User: A tyrosine lies beside a phenylalanine in this site on the Planctomycetota RNA polymerase sigma factor SigM. How does my 66-residue minibinder meet it?

Target, possibly a single domain: MLTIRTITEHLLQNRLALTSYIYSVTRNFHLAEDVFQEVCVKAVSQQHNFETRDHLSMWFRVSARNRAIDVIRAREGQYVGLSEDMLGLIEKNWDQAGDPHREKLMDSLRDCLATLTPRSQRIVKLRYFENRPGREVAELMGQKVESAYQAIARIHRILGDCISQKLGTETR

Starting binder: NEFIENFLFILSVVLKQGEEDKKKIYEDLENSYEYYSENGELDKFDDFWFLIFVILLKLYIKYYKK

Predicted starting complex, target first:
Amino acid sequence: MLTIRTITEHLLQNRLALTSYIYSVTRNFHLAEDVFQEVCVKAVSQQHNFETRDHLSMWFRVSARNRAIDVIRAREGQYVGLSEDMLGLIEKNWDQAGDPHREKLMDSLRDCLATLTPRSQRIVKLRYFENRPGREVAELMGQKVESAYQAIARIHRILGDCISQKLGTETR
Amino acid sequence: NEFIENFLFILSVVLKQGEEDKKKIYEDLENSYEYYSENGELDKFDDFWFLIFVILLKLYIKYYKK
């Protein structure tokens, strides 16, 4: 059985990965941090239930996903996102630290970002590196909100094309 | 950026799945996209799920050419 110290250390060591997973459900960093903290408290209160760090991690992801969905339902009336089956698939495969495919994906993303026009690169910087909502991106770029969302959608299509081409090129 | 690192982690997990499971993930994202689009709330879908959606669309469906 894991000690409280081991549980706490493991969760803190994995805080970023766990919080980012929760974010994939809540789509809100503040909510994701709140869910992370709530589930951490629950994990500590059930300390004698965990035999291994892997068991703790899997339990945490399932518990956090369930809580995150409940939070979204309370705020928005309905959760409409990746199904529980598909979230479970991601959860089952989560423990792949040091995956060389991720480094290759990062390189592909970096290369594809470099192909964007300077204006598109600025939109990406504001939206994803500075975490600004689309309305704020529109204001800073001196364009209408609708135009900013259309530009963001176009950027996603360009990046998707570029990344998928790189992933599909092993030709021959 | 921690958010991008986690996006790439989730994407790498998705891409390792078999073709049937990738199809199910694509269908879930398509349903979510349609829901938010029809309700005029597409900004709630536009985060990294949209990028994953486009990548799966291009790898899995009509616009990917051999």

Expert: Binder Phe3 and Phe48 rest against that tyrosine, Tyr128. More broadly, binder helix 1 covers target Leu105 and Met106, helix 2 follows target Val80 to Leu89, and helix 3 meets target His156 to Ser164. All structures and outcomes here are computed predictions, not laboratory measurements. Each variant is compared with the baseline, the best design so far.

User: What does I25L+D43H do, in helix 2 and a loop?

Expert: Predicted binding is reduced. Ile25 lies against target Met86, while Asp43 has no lasting contact. The variant cannot be placed reliably, and neither change can be blamed alone.

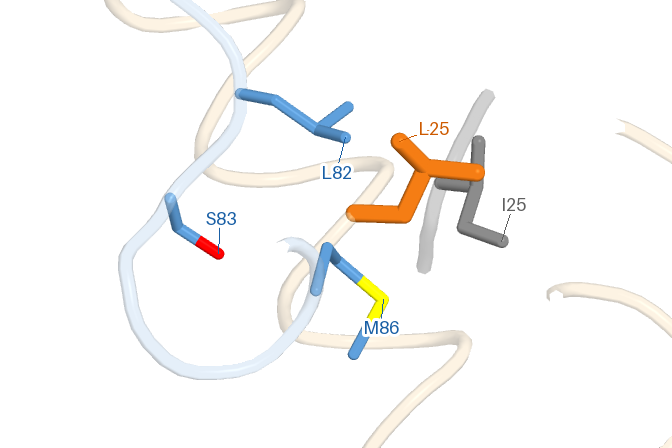
I25L overlaid on the baseline pose near target Met86, with the old side chain gray, the new one orange and target residues blue. The close-ups each come from a single predicted structure, whose polar contacts are dashed; some don't hold up in repeat predictions, and the text doesn't count them.

User: And I25R+K58R, in helices 2 and 3?

Expert: That is a large predicted loss, with no dependable pose. Arg25 may bring unwelcome charge beside target Met86. Arg58 keeps the charge that lets Lys58 pair with target Asp161, but its separate effect is unknown.

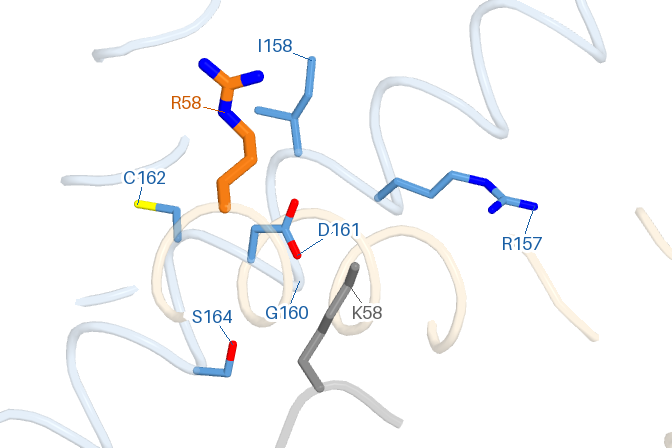
K58R overlaid on the baseline pose near target Gly160 and Asp161.

User: What about S32I in helix 2?

Expert: It is predicted to weaken binding on this baseline. Isoleucine cannot replace Ser32's hydrogen bond to the target Val80 backbone, which may matter here, though the new pose is uncertain.

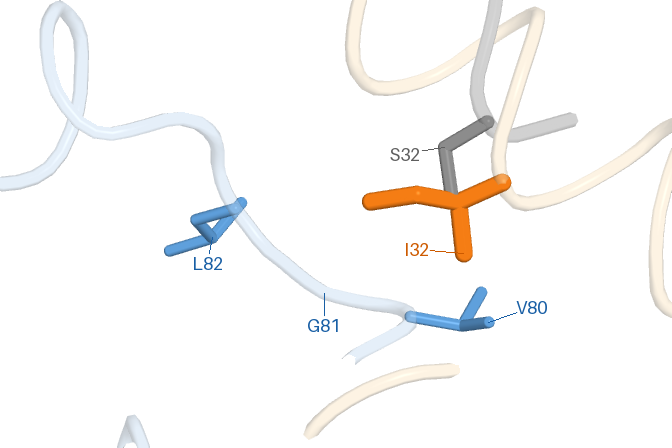
S32I beside target Val80, Gly81 and Leu82.

User: L51K, in helix 3?

Expert: The variant is less likely to bind, by the model. Leu51 nestles against target His156 and Leu159. No clear pose emerges, but lysine would plausibly pay for burying its charge there.

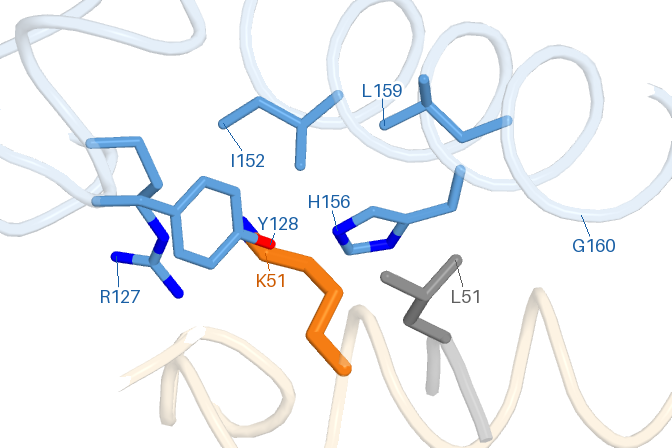
L51K superimposed on the baseline pose near target His156 and Leu159.

User: How does L11W fare in helix 1?

Expert: It gives a predicted loss. Leu11 meets target Leu105, and tryptophan may be too bulky for that spot, although its placement is unresolved.

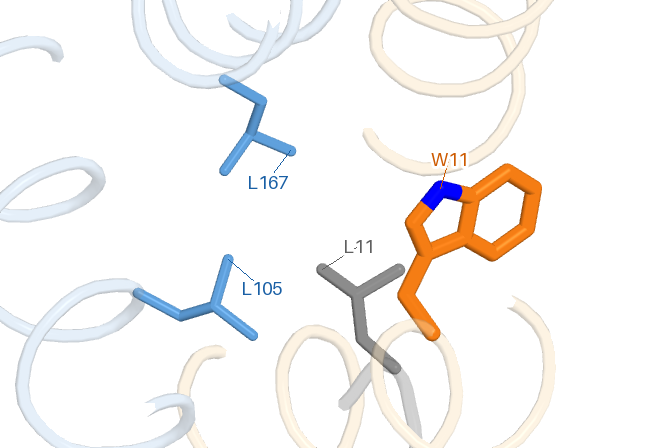
L11W superimposed on the baseline pose near target Leu105 and Leu167.

User: I4D, earlier in that helix?

Expert: Predicted binding is reduced, without a trustworthy pose. Ile4 sits among target Met106, Leu109 and Phe129, a greasy patch that probably disfavors a short, charged side chain.

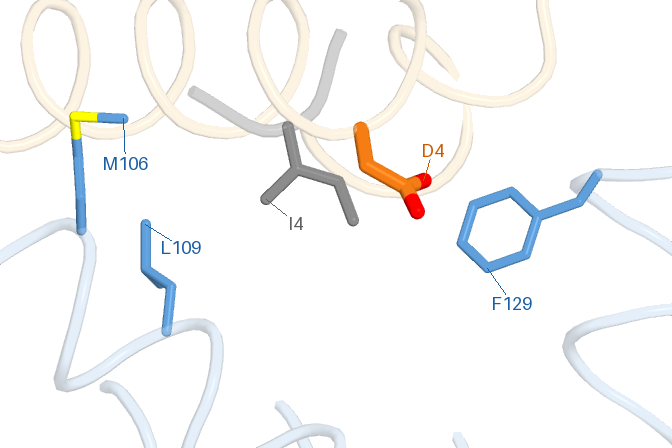
I4D among target Met106, Leu109 and Phe129.

User: And I4K+F50W, in helices 1 and 3?

Expert: The pair is predicted to weaken binding, and the pose is unsettled. Lys4 would put charge into the same patch, while Phe50 only grazes target His156. Losing Ile4 is a plausible cause, but Trp50 could contribute.

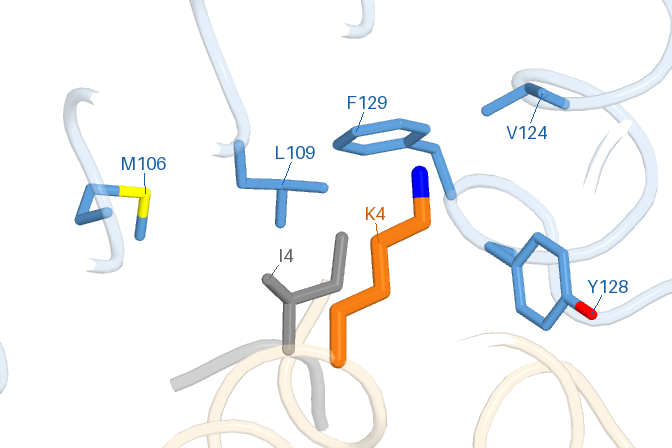
I4K overlaid on the baseline pose near target Met106, Leu109 and Phe129.

User: What does F50Q do?

Expert: Predicted binding is improved, and this becomes the baseline. Both side chains merely brush target His156, so that contact offers no explanation. Elsewhere, binder Phe3 gains target Phe129, binder Phe7 gains target Leu105, and binder Ser32 hydrogen-bonds to target Arg27, although binder Asn1 loses a hydrogen bond.

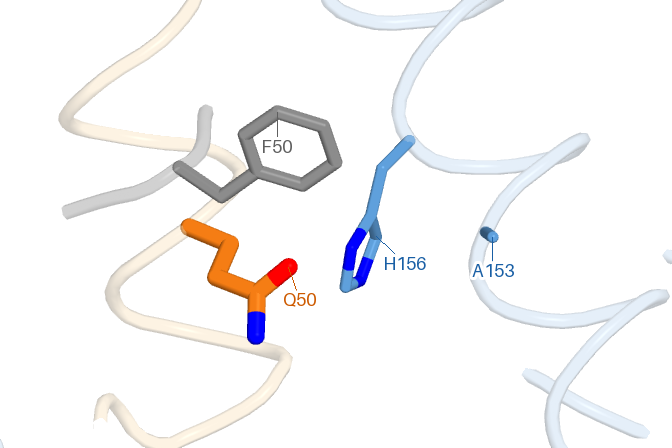
F50Q beside target Ala153 and His156.

User: I55P, within helix 3?

Expert: It is a predicted loss. Ile55 leans on target Ile163, whereas proline holds no stable contact and the binder shifts. Proline lacks a backbone amide hydrogen, so it probably also disturbs the helix.

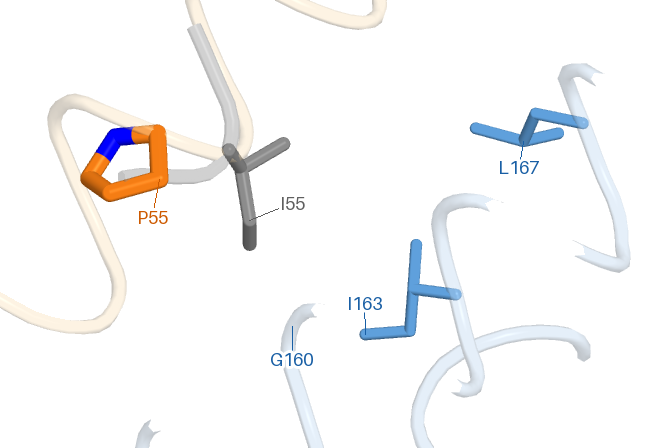
I55P near target Gly160, Ile163 and Leu167.

User: What about S32D?

Expert: Binding is less likely, by the model. Ser32's hydrogen bonds to target Arg27 and the Val80 backbone give way to a salt bridge with Arg27 and contact with Gly81. Binder Lys44 and Asp46 lose target Glu76 and Tyr23 respectively, perhaps outweighing the new charge pair.

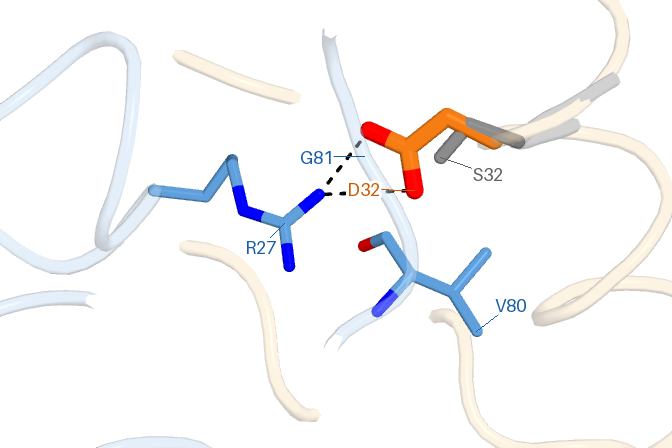
S32D beside target Arg27, Val80 and Gly81.

User: And F3A in helix 1?

Expert: This is a predicted gain, and it carries forward. Phe3 touches target Leu109, Tyr128 and Phe129, while Ala3 touches target Phe29. Binder Asn6 now rests on target Ser20, and binder Asp47 presses against target Arg127 and hydrogen-bonds to His156. The smaller side chain may let other residues settle better, despite binder Phe7 and Val13 losing contacts.

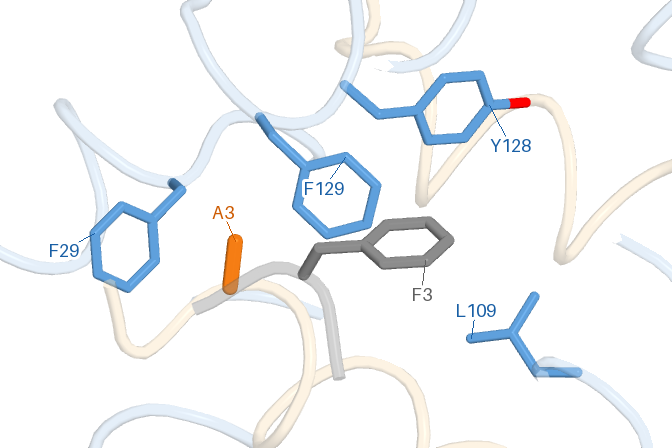
F3A among target Phe29, Leu109, Tyr128 and Phe129.

User: How about D28E+S32I, both in helix 2?

Expert: Together they are predicted to strengthen binding, and both join the baseline. Glu28 keeps Asp28's hydrogen bonds to target Ser83 but lies against Met86 instead of Leu82. Ile32 trades serine's hydrogen bonds for packing against target Gly81 and Leu82, so the changes may be complementary. Since S32I alone is a predicted loss on the starting binder, its value may depend on Glu28 or the intervening changes.

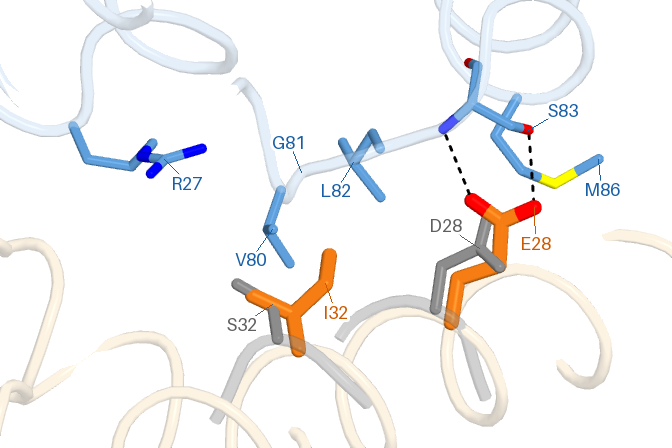
D28E+S32I along target Gly81, Leu82, Ser83 and Met86.

User: What happens with the reversal Q50F?

Expert: Predicted binding is sharply reduced. Either residue contacts target His156, so the contacts leave the drop unexplained. A polar side chain may simply suit this position better, consistent with F50Q.

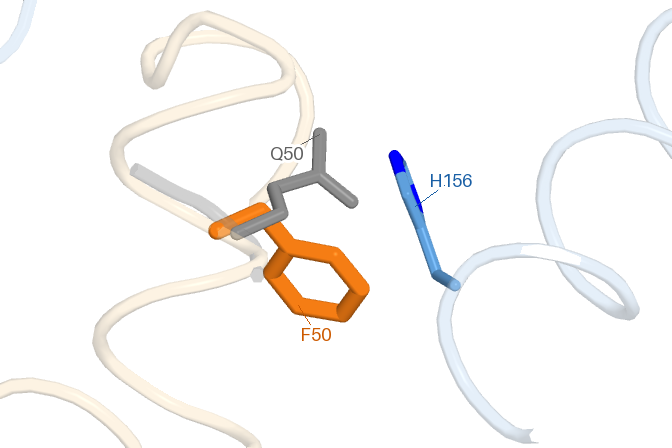
Q50F beside target His156.

User: A3K+Q17H, in helix 1 and the following loop?

Expert: Predicted binding is essentially unchanged, so the baseline stays. Lys3 retains the contact with target Phe29 and adds a hydrogen bond to Asn131. His17 exchanges Gln17's hydrogen bond to target Asn93 for one to the Leu89 backbone, touching both residues. Extra contacts need not bring a predicted gain.

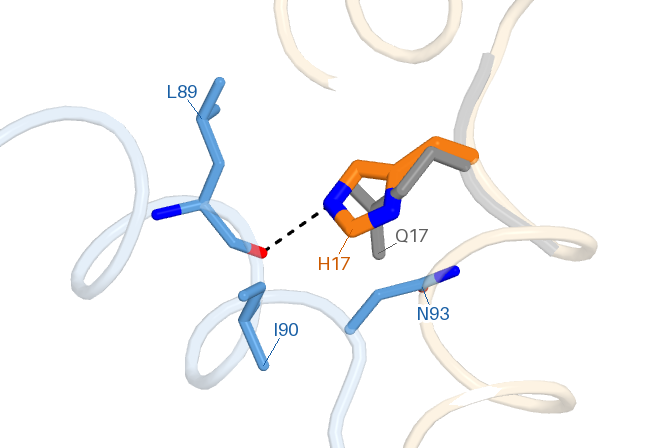
Q17H near target Leu89, Ile90 and Asn93.

User: And N1V+F45I, both in loops?

Expert: The variant is more likely to bind, by the model, and becomes the baseline. Asn1 only skims target Phe129, whereas Val1 settles against target Arg15 and Leu16. Ile45 keeps little of Phe45's contact with target Arg27, which binder Tyr36 and Asp46 now meet. Binder Glu2 loses a salt bridge to target Arg15 but also escapes the like charge of Glu33. Neither change can be credited separately.

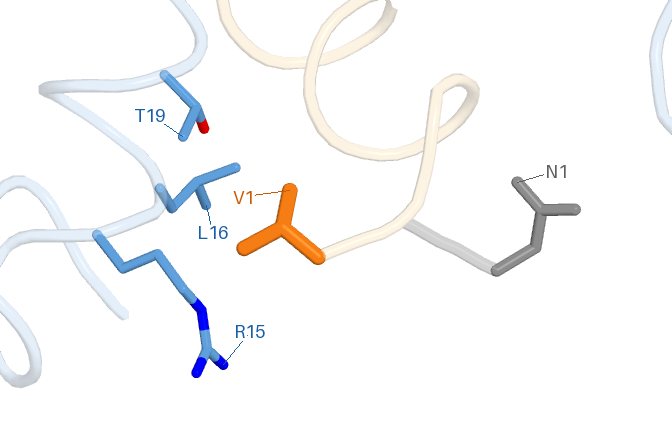
N1V near target Arg15, Leu16 and Thr19, with the old binder overlaid on the new pose.

User: What about I10Q+L11M in helix 1?

Expert: It brings a large predicted loss. Ile10 lies against target Tyr23, while Gln10 instead hydrogen-bonds to target Ser24 and the Ser20 backbone. Met11 still meets target Leu105, but binder Val1 loses target Arg15 and Leu16, and binder Ile4 loses target Leu109. The polar bonds may not repay the lost packing, though neither change is tested alone.

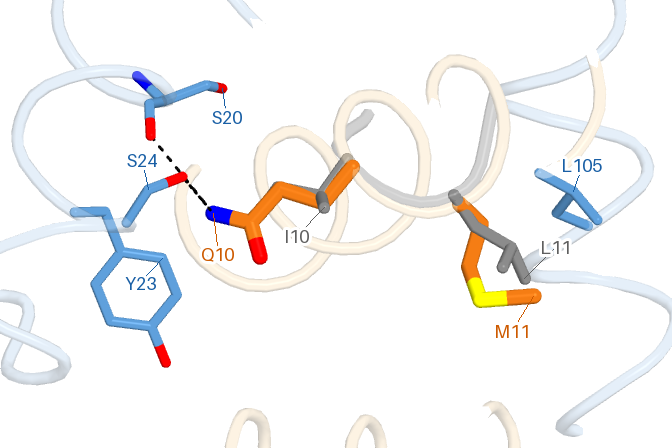
I10Q+L11M near target Ser20, Tyr23, Ser24 and Leu105.

User: Which design ranks highest overall?

Expert: The one carrying N1V+F3A+D28E+S32I+F45I+F50Q, with a confidently modelled interface and a large predicted gain over the start: VEAIENFLFILSVVLKQGEEDKKKIYEELENIYEYYSENGELDKIDDFWQLIFVILLKLYIKYYKK

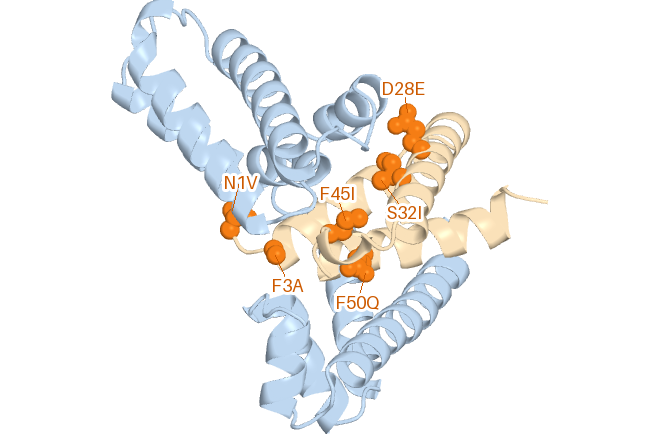
The final complex, with the target pale blue, the binder pale orange and side chains differing from the start as orange spheres.

User: What does this target want from a binder?

Expert: The predictions favor aliphatic side chains at the main packing positions. In binder-to-target order, these are Ile4 on Met106, Leu109 and Phe129; Ile10 on Tyr23; Leu11 on Leu105; Ile25 on Met86; Leu51 on Tyr128 and Leu159; and Ile55 on Ile163. The evidence for Ile10 and Ile25 comes only from paired changes.

Polar partners surround them, in the same order: Glu28 with Ser83, Asp47 with Arg127, Gln50 with His156, and Lys58 with Asp161. On the binder, the model prefers small Ala3 and especially polar Gln50 to phenylalanine, and it supports Glu28 with Ile32, and Val1 with Ile45, as pairs.

The predictions disfavor charge at binder positions 4 and 51, and possibly 25, along with tryptophan at 11, aspartate at 32 and proline at 55. They also caution against giving up hydrophobic packing merely to add hydrogen bonds.